# Reshaping a nanobody against ribosomal protein S18-alanine N-acetyltransferase

A tryptophan sits in a loop of ribosomal protein S18-alanine N-acetyltransferase from Paraglaciecola, offering a binder both a broad aromatic ring and a hydrogen-bonding partner. Our starting nanobody lays its third binding loop, CDR3, against it.

The target sequence: MSLHFTPLTEENSQLGFQIHSNSQFKPWSRNVYDDCLTPPYFAYYLEFEDQFLGYFIGMKVVDEATLIDIAVDKKNRGQGAGRKLLEHFIESCRRDNIQKVWLEVRESNFAAIRLYESVGFNIVETRRDYYPAKVGTEDAYIMCLELRFYQP

The starting nanobody: QVQLQESGGGLVQAGGSLRLSCAASGTISRNSRMGWYRQAPGKERELVAGIYGGGSINYADSVKGRFTISRDNAKNTVYLQMNSLKPEDTAVYYCAVKEVPRPEYGDDYDYWGQGTQVTVSS

The predicted pose of the binder on its target:
């Protein structure tokens, strides 16, 4: 089995940037994407048999972390890559003695919300009119995982 | 786009106090640092105080014990209480929001106010 995680860096970021650009309402420029691959950010991609499946970008500040971005290539969705990426991110946070992990998610992103809840995230706040949308705005959920309650 | 509106600057005698406010229009994430920088004539702009949405705070050494920063996340507003003011605190004070890059927002992440003058007379 050749499933493995590799640090995402400027040298290998092309496919991650393509996935980011294709999944976002308003994507980052390449320069901003690459800047999020260096401290205080940390990032990994998941690969299977030389196929880039998806990536995450996180940030650690003191004893808290944020999942900044997580994406799976559209053609590889539905096969557990998102969960594996999320679990790798959480394990990195645990190793660094992070106590809480935060994320923000569109209210309408039901699949992502279900995934986050399945590993122990809870919705702790609704931010109204947080995200831009084609027409108007969309609310966000702010979700938190206290790592003492993590359910692998 | 986020816009910042500072208020509360002015002229004060040494030993006095001022309270600066900065309200942000638009949406700011929990991961943003709101804060104050200052620039005296002929000097570089320096961080005075910063506060994250989660509550972590940093101060410049020159203001520790005299200045207090606070943040109201619901109002997107940051405050700087400046006590025991000294003539060397005289500067233009700038409110800043330093976002992390956010998915769905493109490259919009660093914002600055126009500045407010604080003058401390001896």
């Amino acid at each position: 089995m050749s499933l493995h995680f590799t640090p995402l860096t400027e040298e290998n970021s092309q496919l991650g940037f393509q996935i980011h650009s294709n999944s976002q309402f308003k994507p980052w420029s390449r320069n901003v994407y690459d800047d999020c691959l260096t401290p205080p950010y940390f990032a990994y991609y998941l690969e299977f048999e030389d196929q880039f499946l998806g990536y995450f970008i996180g940030m650690k500040v003191v004893d808290e972390a944020t999942l900044i971005d997580i994406a799976v290539d559209k053609k590889n969705r539905g096969q557990g890559a998102g969960r594996k990426l999320l679990e790798h991110f959480i394990e990195s946070c645990r190793r660094d003695n992070i106590q809480k992990v935060w994320l923000e998610v569109r209210e309408s992103n039901f699949a992502a919300i279900r995934l986050y809840e399945s590993v122990g995230f809870n919705i702790v706040e609704t931010r109204r009119d947080y995200y831009p949308a084609k027409v108007g705005t969309e609310d966000a959920y702010i979700m938190c995982l206290e790592l003492r309650f993590y359910q692998p | 786009q986020v816009q910042l509106q500072e208020s509360g600057g002015g002229l004060v005698q040494a030993g006095g106090s001022l309270r600066l406010s900065c309200a942000a229009s638009g949406t700011i994430s929990r991961n943003s640092r709101m804060g104050w920088y200052r620039q005296a004539p002929g000097k570089e702009r320096e961080l005075v105080a910063g506060i994250y949405g989660g509550g972590s705070i940093n101060y410049a050494d020159s203001v520790k014990g005299r200045f207090t920063i606070s943040r109201d996340n619901a109002k997107n507003t940051v405050y700087l209480q400046m006590n025991s003011l000294k003539p060397e605190d005289t500067a233009v004070y700038y409110c800043a929001v330093k976002e992390v890059p956010r998915p769905e927002y493109g490259d919009d992440y660093d914002y600055w106010g126009q500045g407010t003058q604080v003058t401390v007379s001896s």

Every structure and every effect on binding here comes from computation rather than experiment. Residues are numbered sequentially along each chain, with no antibody scheme, which makes that tryptophan target W28. Each round mutates the running best, initially the starting nanobody.

## Round 1: G106P

Engineered into the running best, G106P loosens predicted binding. In CDR3, G106 makes a backbone-to-backbone hydrogen bond with target K26, while the proline variant cannot be placed reliably. Proline lacks an amide hydrogen and restricts the backbone, either of which could spoil that pairing. Glycine stays.

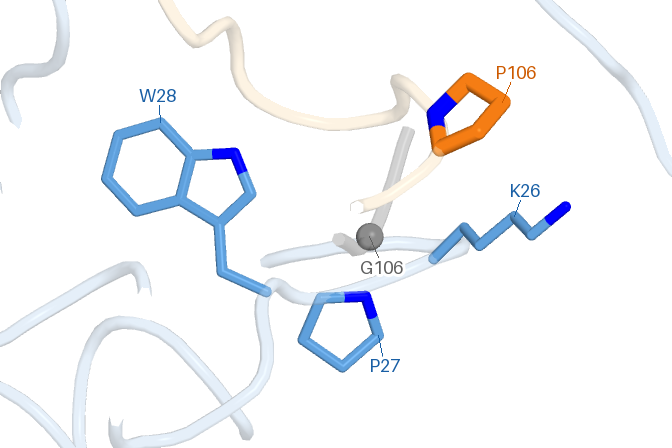
G106P beside target K26, P27 and W28, with the old side chain gray, the new one orange and target residues blue. Each close-up shows one of several predicted models, with close polar atoms joined by dashes; the text goes by what most predictions agree on, which may be fewer bonds.

## Round 2: R102K+Y105N+G106A+D107I

With R102K+Y105N+G106A+D107I in place, the target is expected to be engaged worse than by the running best. The original CDR3 residues hydrogen-bond to target W28, Y130, K26 and S29, respectively. The variant yields no trustworthy arrangement, so the set is dropped without a single culprit.

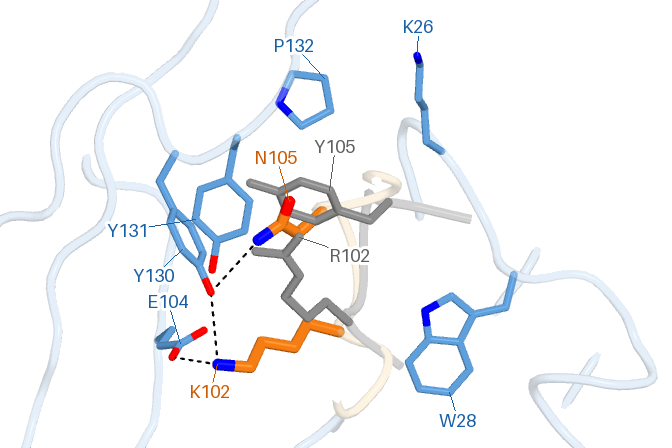
Y105N and R102K with target W28, Y130, Y131 and P132.

## Round 3: P103A

Here is the call for P103A: predicted binding is up. The CDR3 proline rests against target W28, I68 and D69, whereas alanine keeps only D69, and binder Y105 loses its hold on target Y130. Lost contacts don't explain a gain, though removing the ring may relax the loop. P103A is carried forward.

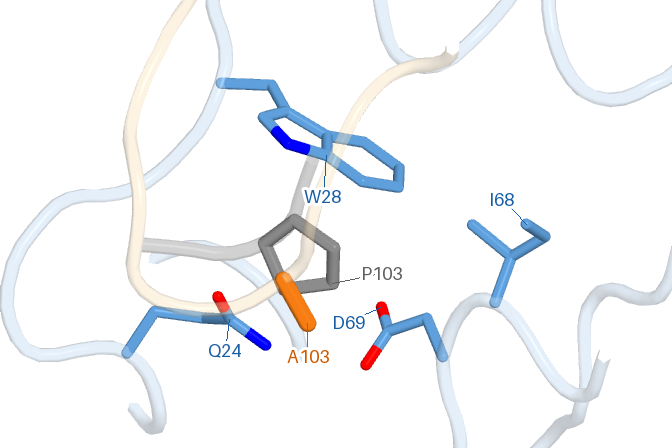
P103A among target Q24, W28, I68 and D69.

## Round 4: E104D+Y105Q

For the E104D+Y105Q variant, computed affinity declines. Binder E104 forms a salt bridge with target R106, and binder Y105 lies against target Y131 and P132. With the acid shortened and the aromatic ring gone, the modelled placement becomes uncertain. Neither mutation is kept.

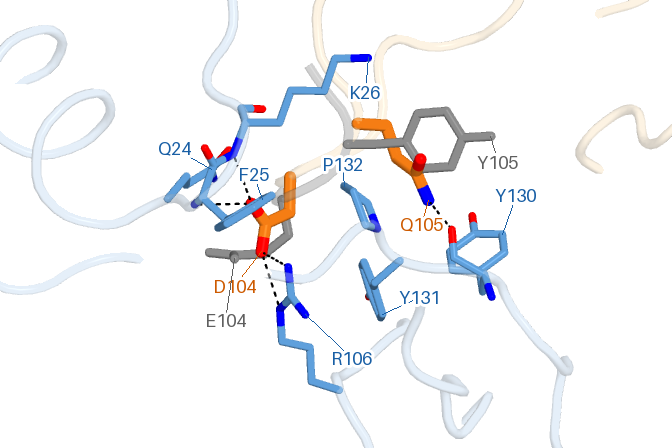
E104D+Y105Q near target Q24, R106, Y131 and P132.

## Round 5: S56T+E104D+Y105H+D108P

The predicted effect of S56T+E104D+Y105H+D108P on binding is favorable. In CDR2, T56 settles against target P39 and P40, where serine only grazed target V61 and V62. In CDR3, D104 retains the salt bridge, H105 meets target Y130 and Y131 and bonds to the Y130 backbone, and P108 adds contact with target V32.

All four are carried forward and share the credit. Aspartate is tolerated here, which hints that glutamine was the trouble in round 4.

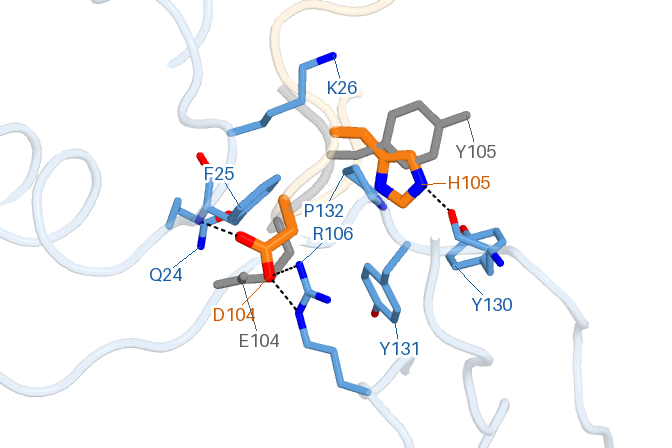
E104D and Y105H near target Q24, R106, Y130 and Y131.

## Round 6: G106N

Introduced into the running best, G106N weakens modelled binding. Asparagine only brushes target K26, and glycine's backbone bond disappears. Contacts regained by R30 and N31 in CDR1 don't compensate. The loop may need a backbone shape that glycine adopts most easily, and G106 remains.

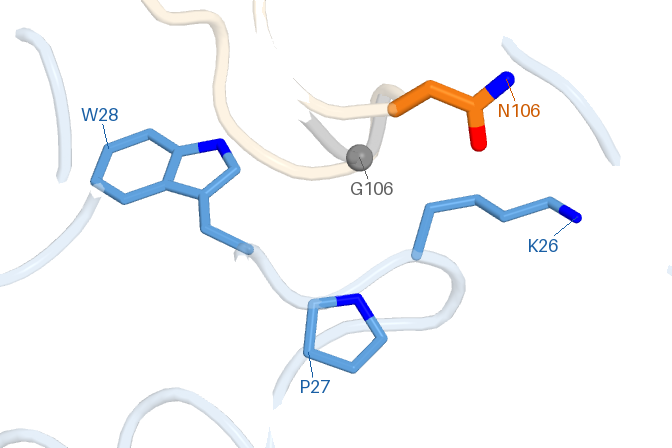
G106N beside target K26, P27 and W28.

## Round 7: P101Y

With P101Y in place, the nanobody is predicted to engage the target less well. Tyrosine keeps this CDR3 proline's contacts with target W28, V32 and C36, and adds hydrogen bonds to target D35 and Y41. The richer contacts don't account for the decline; perhaps proline's rigidity matters more. Proline stays.

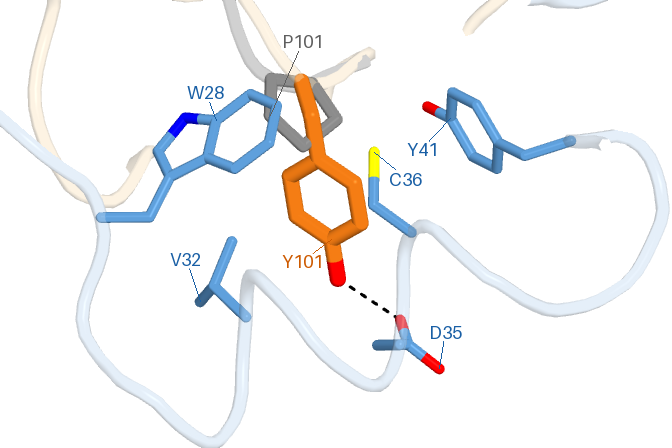
P101Y among target W28, V32, D35, C36 and Y41.

## Round 8: D110I

The call for D110I is that computed binding goes up. Neither residue at this CDR3 position touches the target consistently, so the effect is probably indirect. Elsewhere, binder R30 gains target V62 and binder P101 gains target Y41, while binder V100 leaves target M59. D110I joins the running best.

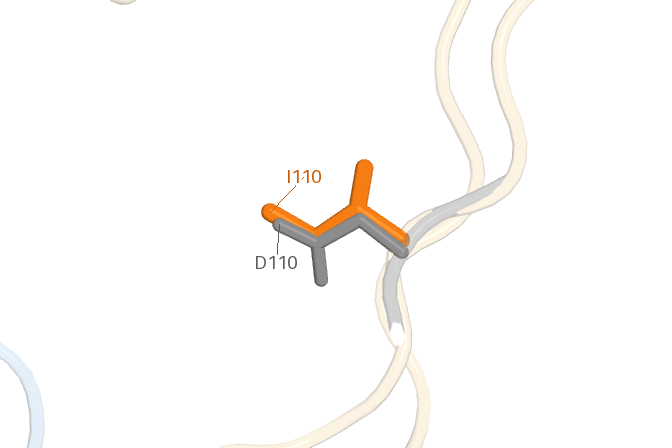
D110I, with no target residue close enough to draw.

## Round 9: D107L

For the D107L variant, predicted affinity declines sharply. In CDR3, D107 hydrogen-bonds to both the backbone and side chain of target S29 and leans on target V32. Leucine's side chain cannot make those bonds and only skims both residues, which likely explains the loss. Aspartate is retained.

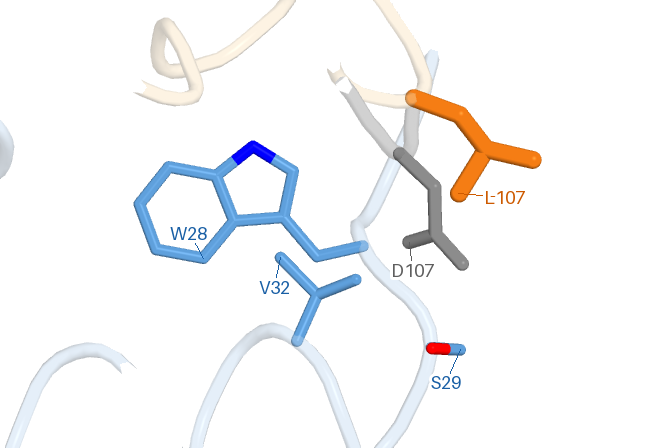
D107L beside target W28, S29 and V32.

## Round 10: G53L+N58K

The modelled effect of G53L+N58K on binding is favorable. These CDR2 positions previously offered little contact. Now L53 lies against target V61 and V62, while K58 forms a salt bridge with target D35 and hydrogen-bonds to target T38 and the P39 backbone. Either the hydrophobic match or the charge pairing could drive the gain, and both mutations are carried forward.

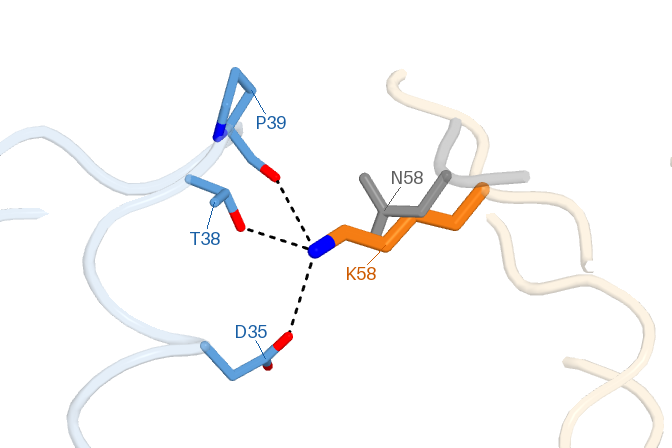
N58K with target D35, T38 and P39.

## Round 11: G54W+G106L

Built into the running best, G54W+G106L greatly loosens predicted binding. In CDR2, W54 reaches target M59 and V61, but binder R30 loses its links to target V61 and D63. L106 also forfeits the backbone bond to target K26. Bulk at either glycine could be responsible, and both mutations are discarded.

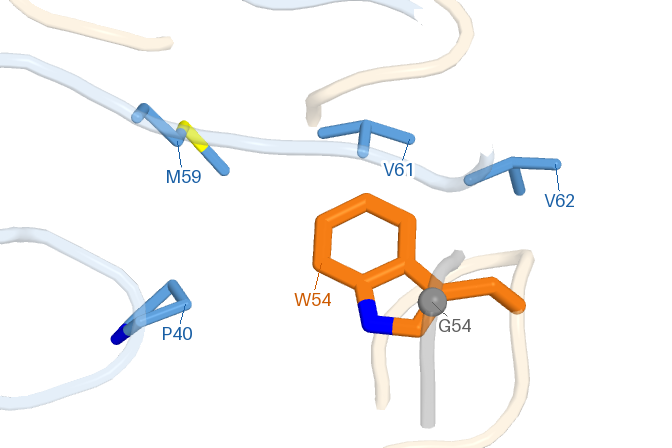
G54W near target P40, M59, V61 and V62.

## Round 12: Y52D+L53I+G54D+D107I

With Y52D+L53I+G54D+D107I in place, modelled engagement is far worse. Binder Y52 had covered target P40 and M59; I53 shifts onto that patch, while neither new aspartate finds a lasting partner. I107 loses the bonds to target S29. Putting charge near hydrophobic surface and hydrocarbon at a polar site plausibly hurts on both fronts. None is kept.

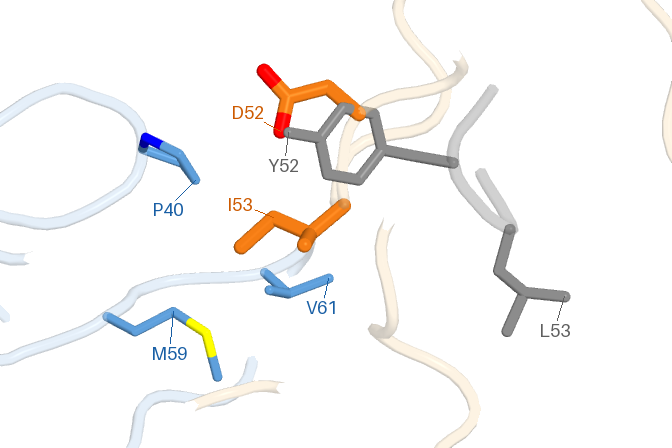
L53I and Y52D near target P40, M59 and V61, with the old binder laid onto the new pose.

## Round 13: G54V

Here is the call for G54V: expected binding is down. Valine contacts target P40 and V61 where glycine made only glancing contact. However, binder L53 loses target V61 and binder R30 loses its salt bridge to target D63, suggesting that a side chain here displaces useful neighbors. Glycine stays.

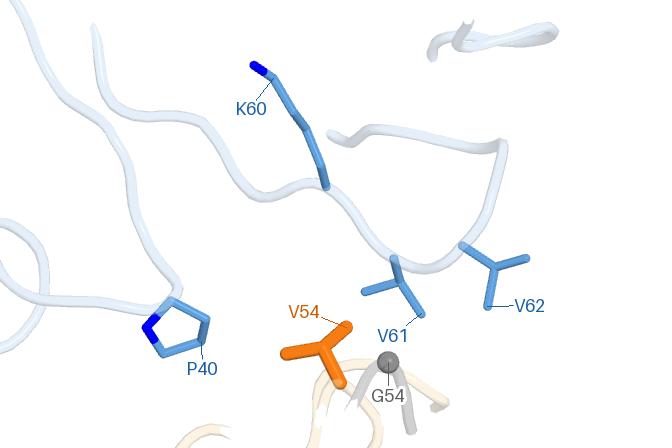
G54V beside target P40, K60, V61 and V62.

## Round 14: G106L+P108V

For the G106L+P108V variant, modelled affinity falls. Valine preserves proline's contact with target V32, but binder positions 105 and 106 lose their backbone bonds to target K26, and D107 loses a bond to target S29. This fits a need for glycine at 106, although valine may contribute. The pair is dropped.

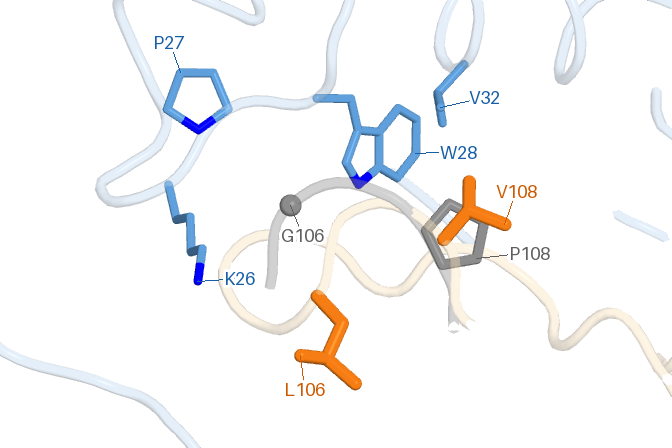
G106L+P108V with target K26, P27, W28 and V32.

## Round 15: R30N+Y52L+P101I+A103T

The computed effect of R30N+Y52L+P101I+A103T on binding is strongly detrimental. N30 gives up arginine's salt bridges to target D63 and E64, L52 leaves target P40 and M59, and I101 loses target V32 and Y41. T103 gains contact with target Q24, W28 and D69. With all three loops altered, blame can't be assigned, and the running best stands.

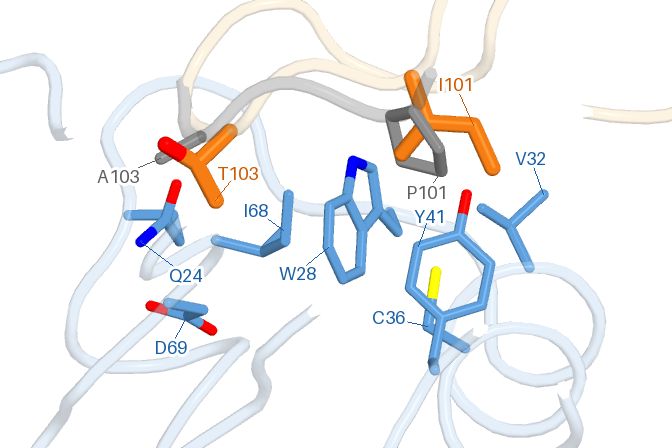
P101I and A103T among target Q24, W28, V32, C36, Y41 and D69.

## Round 16: P108L

Engineered into the running best, P108L weakens predicted binding. Although larger, leucine hardly reaches target V32, which proline sits against. Binder H105 also loses its backbone bond to target K26, so proline may be holding this stretch of CDR3 in shape. It stays.

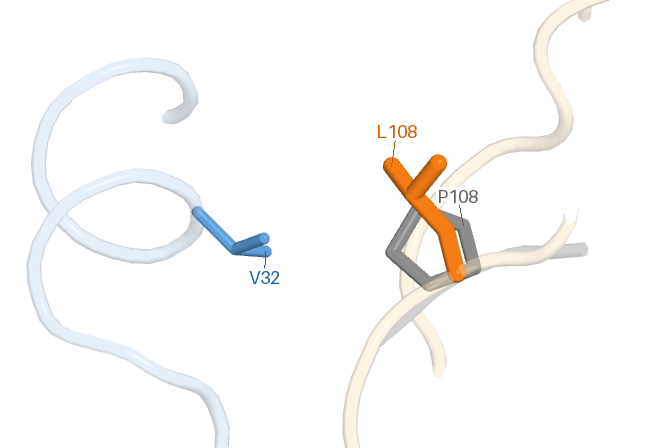
P108L beside target V32.

## Round 17: Y52D+L53F+T56I+R102V

With Y52D+L53F+T56I+R102V in place, the target is predicted to be engaged far less well. D52 only grazes target P40 and M59, F53 loses target V62, and I56 loses target P39. Nearby, binder K58 lets go of target D35 and T38. V102 keeps its backbone bond to target W28 but loses arginine's bond to target Y130. A weakened CDR2 is one plausible cause, and the set is discarded.

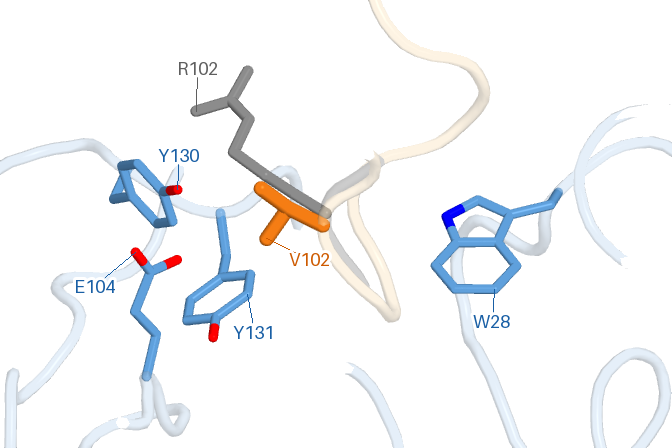
R102V near target W28, E104, Y130 and Y131.

## Round 18: D104G+H105A

The call for D104G+H105A is that predicted binding stays about flat. The salt bridge to target R106 and the packing against target Y130 and Y131 disappear. Yet G104 bonds through its backbone to target Q24 and R106, and A105 keeps the backbone bond to target K26. The main chain may do much of the work here. Without a gain, the running best is unchanged.

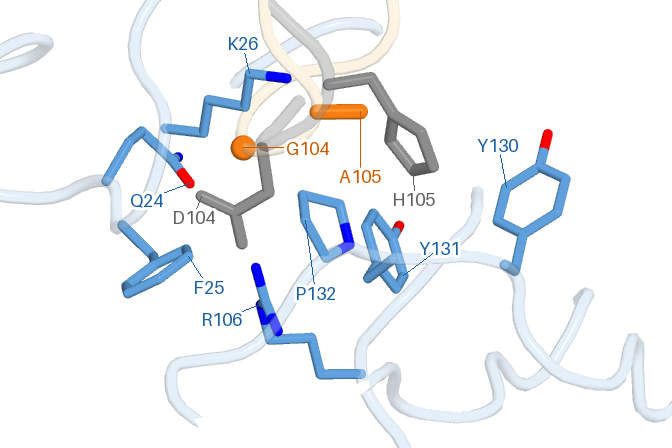
D104G+H105A near target Q24, K26, R106, Y130 and Y131.

## The resulting design

The overall best emerges from round 10 and carries G53L+S56T+N58K+P103A+E104D+Y105H+D108P+D110I. It is predicted to bind far better than the starting nanobody, with a confidently modelled interface.

Its sequence: QVQLQESGGGLVQAGGSLRLSCAASGTISRNSRMGWYRQAPGKERELVAGIYLGGTIKYADSVKGRFTISRDNAKNTVYLQMNSLKPEDTAVYYCAVKEVPRADHGDPYIYWGQGTQVTVSS

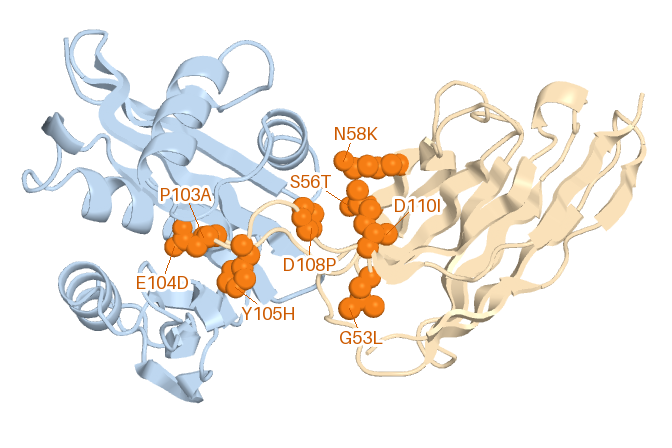
The final complex, with the target pale blue, the binder pale orange and side chains that differ from the start as orange spheres.

## What this target wants

The predictions favor a CDR3 whose backbone pairs with the target loop from Q24 to S29. That means glycine at binder position 106, aspartate at 107 for target S29, and prolines at 101 and 108 against the surface around target V32. Alanine is preferred to proline at 103, and isoleucine to aspartate at 110, for reasons the contacts leave open. The side chains at 104 and 105 can be trimmed together at little predicted cost, though not every substitution is tolerated.

In the other loops, the favored design covers target P39, P40, M59, V61 and V62 with an aromatic Y52, a hydrophobic L53 and a compact T56. Positive charges flank that patch: binder R30 meets target D63 and E64, while binder K58 and K98 meet target D35. These roles rest on contacts and combined mutations, so their individual worth is less certain.

The predictions argue against side chains at binder positions 54 and 106, a hydrophobic residue at 107, replacing P101 or P108, and probably an acid at 52. Extra contact at one position is no guarantee of better predicted binding, especially when neighboring residues lose theirs.